Sequential edits to a helical minibinder against an Actinomycetes nitroreductase

The target was a nitroreductase from Actinomycetes, and the sequence used may be a single domain of it. The binder was a minibinder of 93 residues. Every binding effect described here is a prediction; the structures and the outcomes were both computed, and nothing was measured.

Target sequence: MDWSRENAEQYMSSGGTEGTEMKGKPVVLLTTVGAKTGKLRKTPLMRVEHNGQYAIVASLGGAPKHPVWYHNVVKNPRVELQDGTVTGDYDAREVFGDEKAQWWERAVAAWPDYADYQQKTDREIPVFVLTPVG
Starting binder sequence: SKKKREELAELMADFLINEFEQQLAKINPKTAEKKGKKLYDEVIAMAAKLKNKPVQLDLLEDMKELLKDYAKKLPGLKKYIDEVEEAIKELKK

Predicted structure:
């Protein structure tokens, strides 16, 4: 991942106005509850947003296994997402079929490498849609 | 401030464990011991630089869990489970 310690410092210290990009594309910070540990875990992900909802994509760079955060979200679908200066709570819902296809198209538009990642693996890369709580 | 430095240490530990996971996922069984050593040594060295013992300990525990999971199919990684257990023991002294 190209998002460095210096980017993370800038993101946190500026309240989300600096350190916000990877290769010119916006990054968000997902916070999940560890499925085994119960501790909070932050994961930087590419920003995929549409009308106040977000998609998070469990690509792990096209690896044959789901990332650990996938399992965290399955066990506890209440997550936090920081998008720049805005942080909120969301309920995650894994999407399938036509709904997944629509969000996948948005994800590839945001980060074209997702299409390459899917070609590298027989694993169907999961997509969750995050809906604001409240 | 002290609170911001602690939050940054936690964020950096999360980045380290995310990177550790990504690299473990790429390891070929035939080179697991050699590539595992390089990866393990790198992350251990970075963990020591966090300057926060509870955060470092949590990171080492997370590394141990990932190593246990990956070693099921990558037996060349088994020795790093023992090494991280020893590192945890030393940190708790």

The site on the target combined apolar and charged surface. Its helices supplied R5, A8, E9, M12, S13, V68 and K120, its strands L29 and the run from K39 to P44, and its loops M1, W3 and the stretch from L60 to P67. Most of the binder's contacts came from its first helix. There, L8, L11 and F15 met the target's apolar patch around A8, M12, L29 and P44, while D14 and N18 met the strand at R41 and K42. Further along, E21, Q22 and A25 lay against the L60 loop, with E21 also reaching P67 and V68. The third helix added D58, D62, D69 and Y70, which met the target's K39, R41 and K65. Each candidate below is compared with the parent sequence, meaning the best design up to that point.

1. The first candidate carried the edit Q22F. In the parent sequence, Q22 lay on helix 1 and touched the target's L60 through its side chain. The edited design scored above the parent sequence and replaced it. F22 kept the contact with L60 and added M1 and G61, although binder D14 lost its salt bridge with the target's R41. A likely reason is that the larger, apolar aromatic ring covered more of this loop than the polar glutamine had.

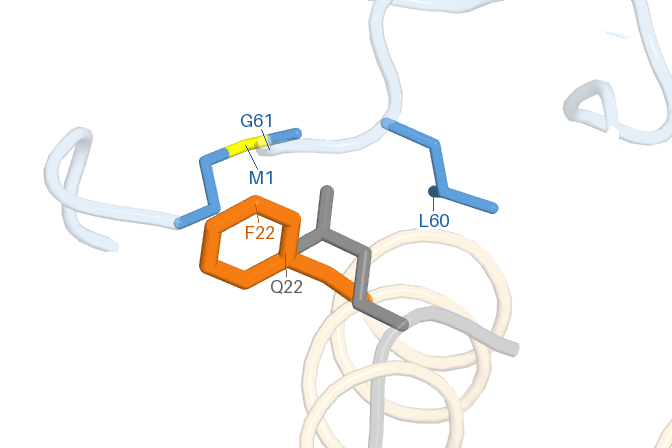
Close-up of the edit Q22F, with the old side chain in gray, the new one in orange and the target's M1, L60 and G61 in blue. Dashes in these pictures mark polar contacts in a single prediction; only those that persist from model to model count as bonds in the text.

2. The second candidate carried K26N, one helical turn beyond F22. K26 had made no lasting contact with the target. With the edit, computed binding went up, and the design became the parent sequence. The side chain of N26 formed a hydrogen bond to the backbone of the target's L60, and binder L8 gained a contact with A8. The shorter, uncharged amide probably suited the exposed backbone of the loop better than a long charged chain.

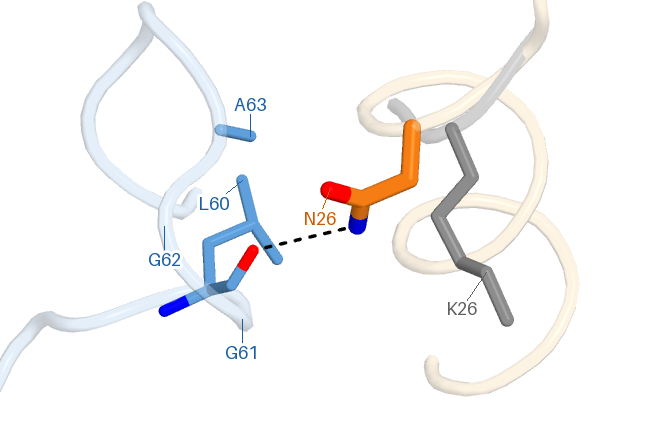
Close-up of the edit K26N beside the target's L60, G61, G62 and A63.

3. The third candidate combined E7I + F15Y + F20L + D58F. In the parent sequence, E7 made only slight contact with the target's M12, and F20 made none that lasted. F15 covered S4, N7, A8, L29 and P44, and D58 on helix 3 formed a salt bridge with K39. The combination scored far below the parent sequence, which was retained. Y15 now met only S4 and R5, F58 touched K39 without the salt bridge, and I7 and L20 had no steady partner. Binder L8 also lost A8 and M12. The tyrosine's polar hydroxyl may have fitted the apolar patch poorly, but the four edits were made together and the loss cannot be assigned to any one of them.

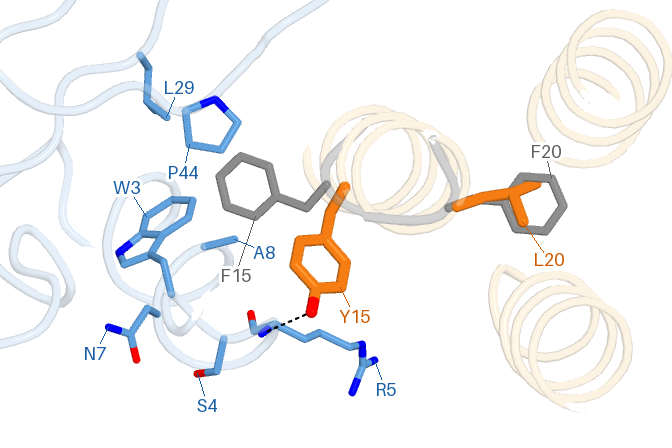
Close-up of the edits F15Y and F20L, with the target's W3, S4, R5, N7, A8, L29 and P44.

4. The fourth candidate carried L8M, near the start of helix 1, where L8 touched the target's A8, E9 and M12. By the model, it was about as likely to bind as the parent sequence, which was kept. M8 still met E9 and M12 but no longer A8, while binder M12 gained a contact with E9. Leucine and methionine are both apolar and similar in size, which may be why the exchange mattered so little.

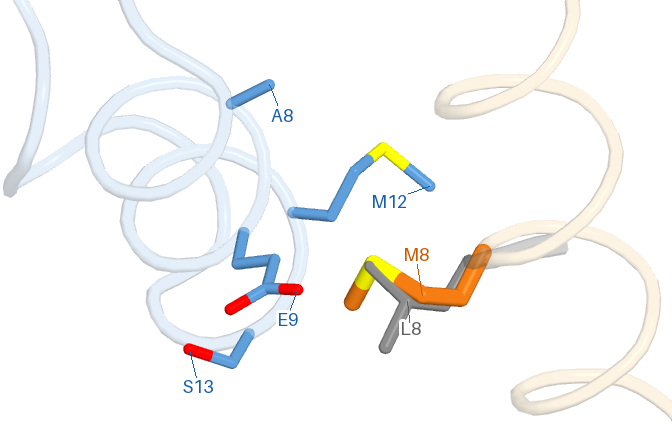
Close-up of the edit L8M, with the target's A8, E9, M12 and S13.

5. The fifth candidate carried F15L, at the position where the parent's phenylalanine spanned S4, N7, A8, L29 and P44 of the target. Computed binding was essentially unchanged, and the parent sequence stayed in place. L15 kept only P44 among those contacts, and binder L8 lost A8, while E19 gained a hydrogen bond to the backbone of M1. An apolar side chain seemed to be enough here even without the ring, though the contacts alone would have suggested a loss.

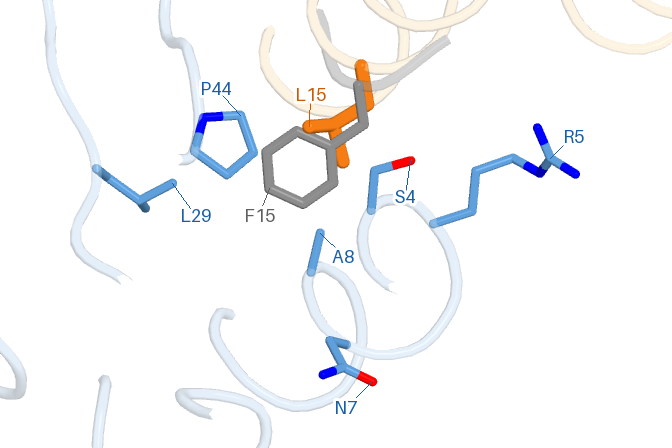
Close-up of the edit F15L, with the target's S4, R5, N7, A8, L29 and P44.

6. The sixth candidate carried L11F. L11 faced the target's A8, M12 and K42 from the middle of the helix 1 contact surface. The edit was expected neither to enhance nor to reduce affinity noticeably, so the parent sequence was retained. F11 held all three contacts and added L29, but binder F15 gave up L29 and N7 and took up R5 instead. The larger ring may simply have taken over surface that F15 had already covered.

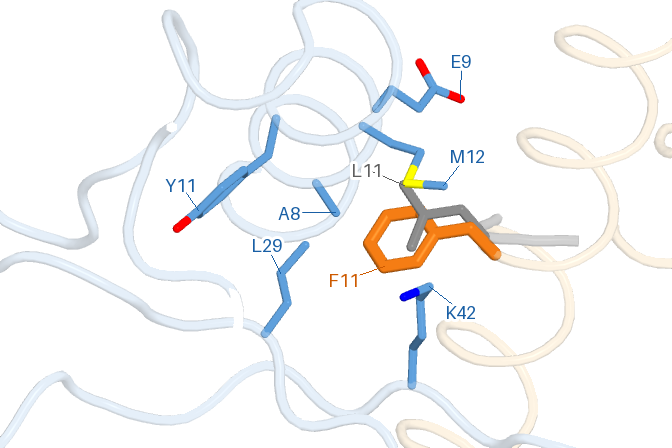
Close-up of the edit L11F, with the target's A8, E9, Y11, M12, L29 and K42.

7. The seventh candidate carried F15I, a branched aliphatic side chain in place of the ring that had touched the target's S4, N7, A8, L29 and P44. It scored level with the parent sequence, which was not replaced. I15 met W3, A8 and P44, and binder L8 lost its contact with A8. As with leucine, a smaller apolar side chain appeared to serve about as well as phenylalanine.

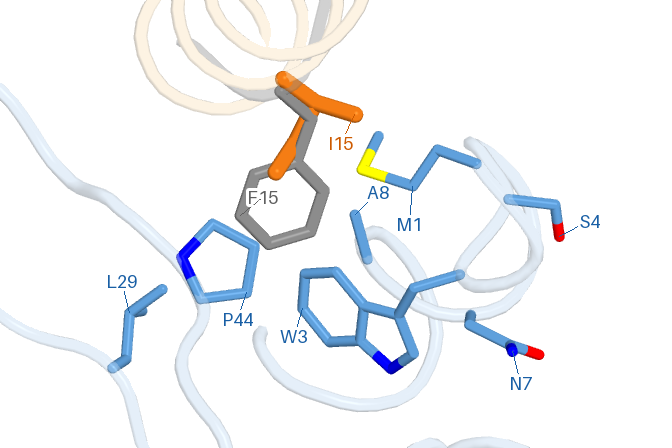
Close-up of the edit F15I, with the target's M1, W3, S4, N7, A8, L29 and P44.

8. The eighth candidate carried D14Q. D14 touched the target's R41, and its side chain formed a hydrogen bond to the backbone of K42. The edited design was less likely to bind, by the model, and the parent sequence was kept. Q14 preserved both interactions and even added contact with the K42 side chain, but binder L8, L11 and F15 each lost a neighbor. Removing a negative charge beside two basic residues is a plausible cause.

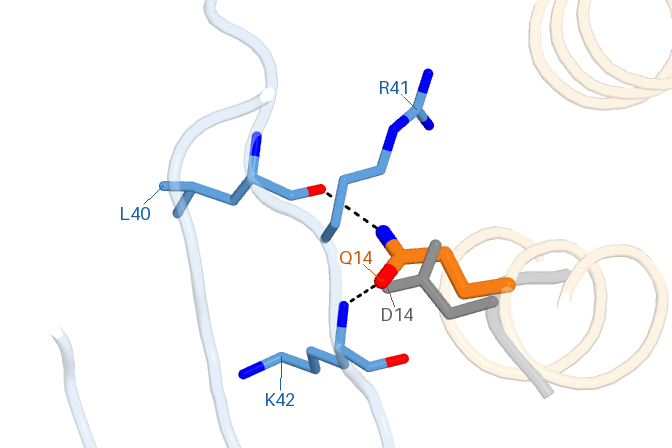
Close-up of the edit D14Q, with the target's L40, R41 and K42.

9. The ninth candidate combined L8F + M12R + E21D + A25S, all on helix 1. In the parent sequence, L8 met the target's A8, E9 and M12, and M12 met R5. E21 touched L60, P67 and V68 and bonded to the backbone of V68, while A25 rested on L60. Computed binding went down sharply, and the parent sequence was retained. The model did not settle on a trustworthy placement of the binder, so no new contacts could be read. M12R did bring a positive charge toward the target's R5, which may have been unfavorable, but the effects of the four edits cannot be separated.

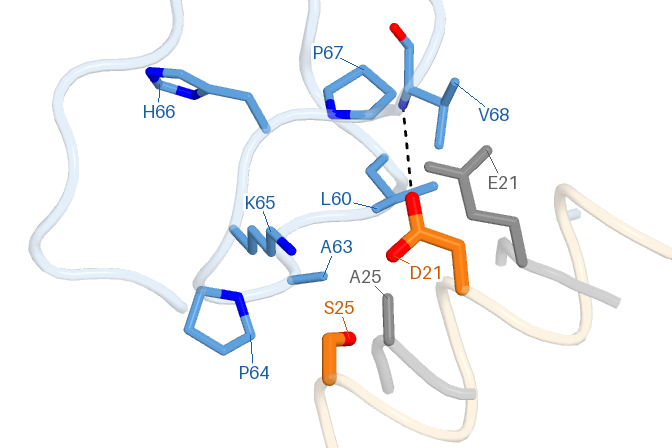
Close-up of the edits E21D and A25S, with the target's L60, A63, P64, K65, H66, P67 and V68.

10. The tenth candidate combined L8M + L11F + F15I + M46E. The first three positions faced the target's apolar patch, as described above, and M46 on helix 2 only grazed M1 and R5. This design scored above the parent sequence and took its place. M8 met E9, M12 and S13, F11 met A8, M12, L29 and K42, and I15 met A8 and P44. E46 formed a salt bridge with the target's R5, which binder L16 and E19 now touched as well. The new pairing of opposite charges may have helped. However, M46E was never tried alone, and the other three edits had been neutral singly, so the gain belongs to the set.

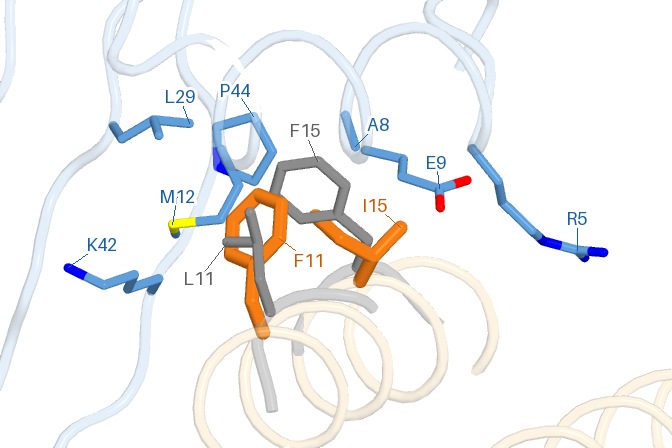
Close-up of the edits F15I and L11F, with the target's R5, A8, E9, M12, L29, K42 and P44.

11. The eleventh candidate carried D58R, on helix 3, where D58 formed a salt bridge with the target's K39. Reversing the charge left the score about where it was, and the parent sequence stayed. R58 still lay against K39, although the salt bridge was gone. This single charge pair apparently contributed little to predicted binding.

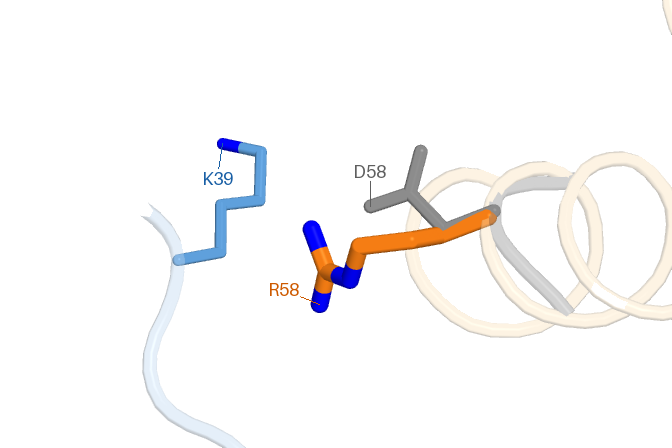
Close-up of the edit D58R beside the target's K39.

12. The twelfth candidate carried I17D, at a helix 1 position that made only marginal contact with the target's R41. No clear change in affinity was expected from it, and the parent sequence was kept. D17 formed a salt bridge with R41, and binder N18 gained a contact with T43. Since E21 already paired with R41 in the parent sequence, a second acid there may have been largely redundant.

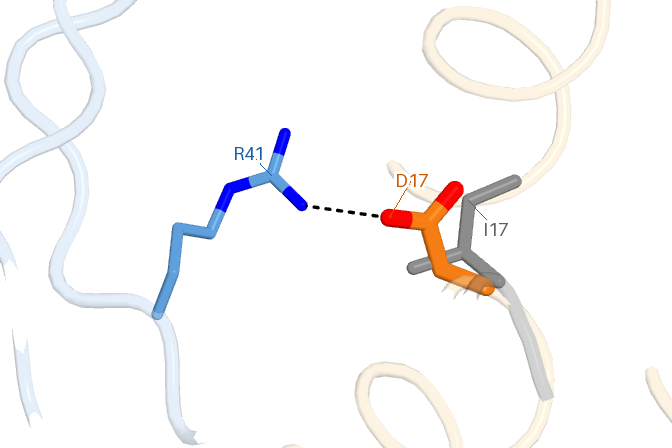
Close-up of the edit I17D beside the target's R41.

13. The thirteenth candidate carried E19D. In the parent sequence, E19 touched the target's R5 and formed a salt bridge with it. By the model, the edited design was neither more nor less likely to bind, and the parent sequence was retained. The shorter D19 met M1 instead of R5, while binder D14 gained a salt bridge with R41. E46 also paired with R5 in the parent sequence, which may explain why losing E19's share cost so little.

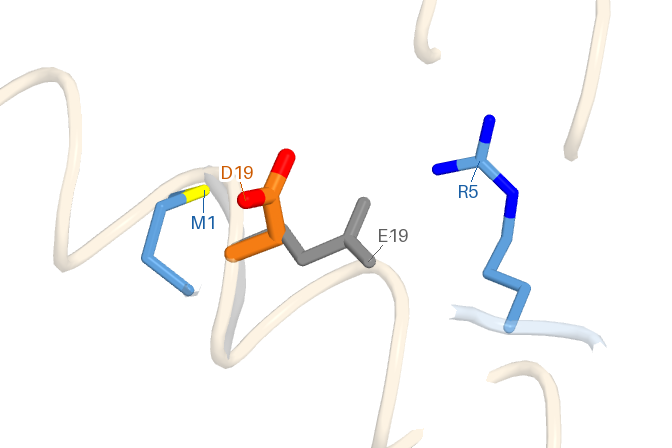
Close-up of the edit E19D, with the target's M1 and R5.

14. The fourteenth candidate carried E21F alone. E21 formed a salt bridge with the target's R41, touched L60, P67 and V68, and bonded through its side chain to the backbone of V68. The edit was expected to reduce affinity greatly, and the parent sequence was kept. F21 retained only L60, and N18 lost its hydrogen bond to the backbone of K42, despite new contacts from binder M12, D14 and A25. An aromatic ring can supply neither the charge nor the hydrogen bond that the glutamate had provided, which probably accounts for the drop.

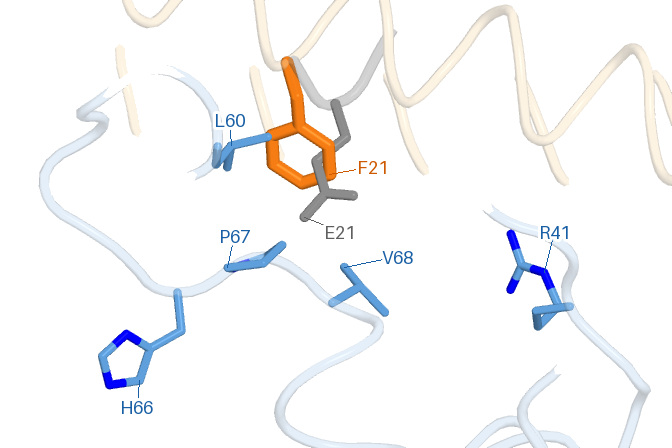
Close-up of the edit E21F, with the target's R41, L60, H66, P67 and V68.

15. The fifteenth candidate carried N18T. The side chain of N18 formed hydrogen bonds to the target's R41 and to the backbone of K42. Its score matched that of the parent sequence, which remained in place. T18 made only faint contact with K42, T43 and P44, and both hydrogen bonds disappeared. Binder D14, however, gained a salt bridge with R41 and a contact with K42, which may have compensated.

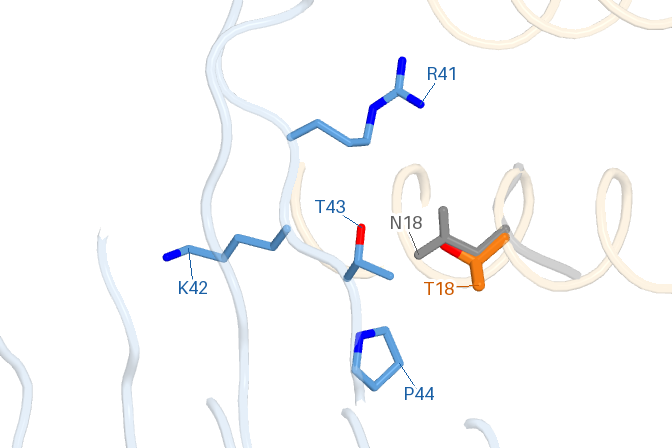
Close-up of the edit N18T, with the target's R41, K42, T43 and P44.

16. The sixteenth candidate combined E19A + E21R + F22N + N26R. The parent's E19 paired with the target's R5, and E21 held R41, L60, P67 and V68. F22 covered L60 and G61, and N26 formed hydrogen bonds to the backbone of L60 and to K120. Computed binding fell heavily, and the parent sequence was retained. A19 touched M1, R21 only V68 and N22 only L60, while R26 made slight contact with the loop. Two acids were lost and two positive charges added near a basic surface, a likely disadvantage, though the edits were not separated.

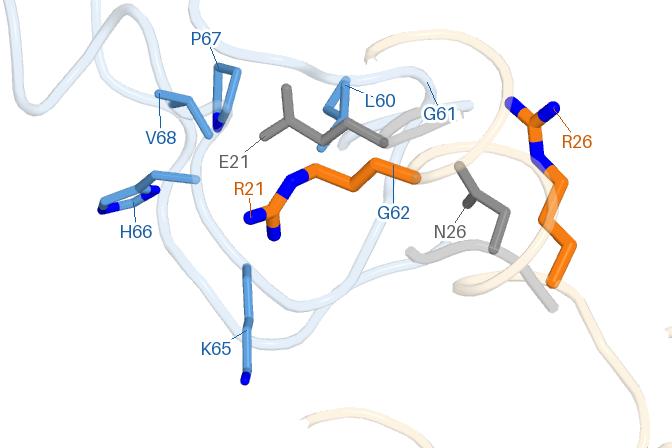
Close-up of the edits E21R and N26R, with the target's L60, G61, G62, K65, H66, P67 and V68.

17. The seventeenth candidate combined D14N + L16E + E21M + D58L. In the parent sequence, D14 met the target's R41 and K42, L16 touched R5, E21 held R41 and the L60 and V68 region, and D58 paired with K39. The design scored far below the parent sequence, which was kept. N14 formed hydrogen bonds to R41, T43 and the backbone of K42, and E16 gained a salt bridge with R5. M21, however, kept only L60, L58 had no steady contact, and E19 lost R5. Losing the acid at position 21 probably contributed, in line with E21F, but the shares of the other edits remain unknown.

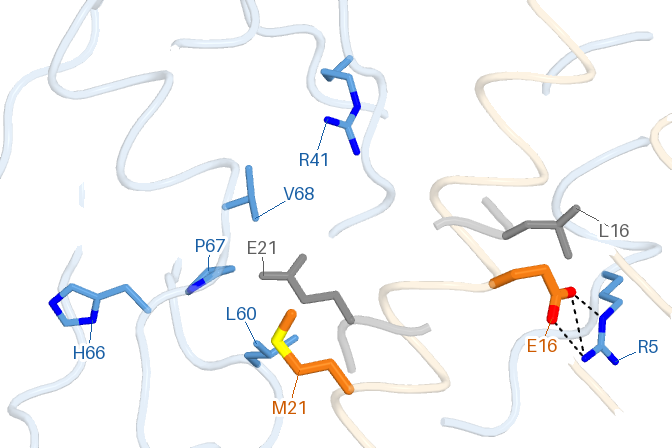
Close-up of the edits E21M and L16E, with the target's R5, R41, L60, H66, P67 and V68.

The best design overall was therefore the tenth candidate, which combined Q22F + K26N + L8M + L11F + F15I + M46E. It scored far above the starting design, and its interface was predicted with confidence.

Final binder sequence: SKKKREEMAEFMADILINEFEFQLANINPKTAEKKGKKLYDEVIAEAAKLKNKPVQLDLLEDMKELLKDYAKKLPGLKKYIDEVEEAIKELKK

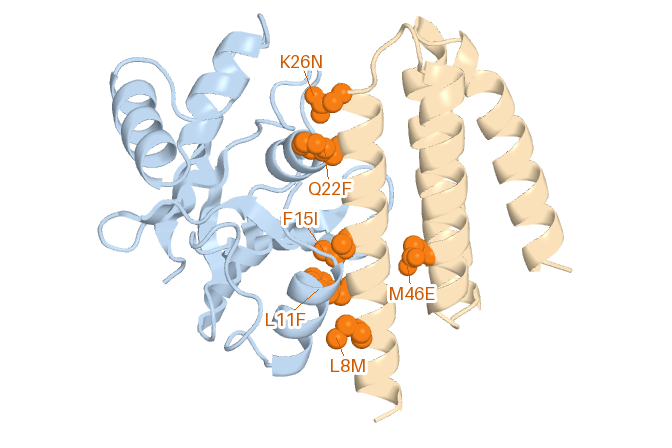
The whole final complex, with the target in pale blue, the binder in pale orange and the side chains that differ from the start as orange spheres.

Taken together, the predictions favored a binder whose first helix carries most of the interface. Position 21 should stay glutamate: it served the target's R41 and the backbone of V68 together, phenylalanine there was strongly unfavorable, and every combination that replaced it also fell far. Position 14 favored aspartate, since glutamine alone lowered the prediction. At position 22 a large aromatic side chain suited the L60 loop better than glutamine, and at position 26 asparagine was preferred to lysine.

Positions 8, 11 and 15 wanted apolar side chains facing A8, M12, L29 and P44, but the exact choice mattered little: methionine at 8, phenylalanine at 11, and leucine or isoleucine at 15 were each neutral alone. An acid at position 46 offered a partner for R5, though its value was seen only in combination. Positions 17, 18, 19 and 58 tolerated the single edits tried, so their individual contacts appeared dispensable.

What the predictions advise against is giving up the acids at 14 and 21. Added positive charge near R5, R41 and K65 also deserves caution, although D58R was neutral and the other such edits came only in groups. A new salt bridge or a longer list of contacts did not by itself raise predicted binding.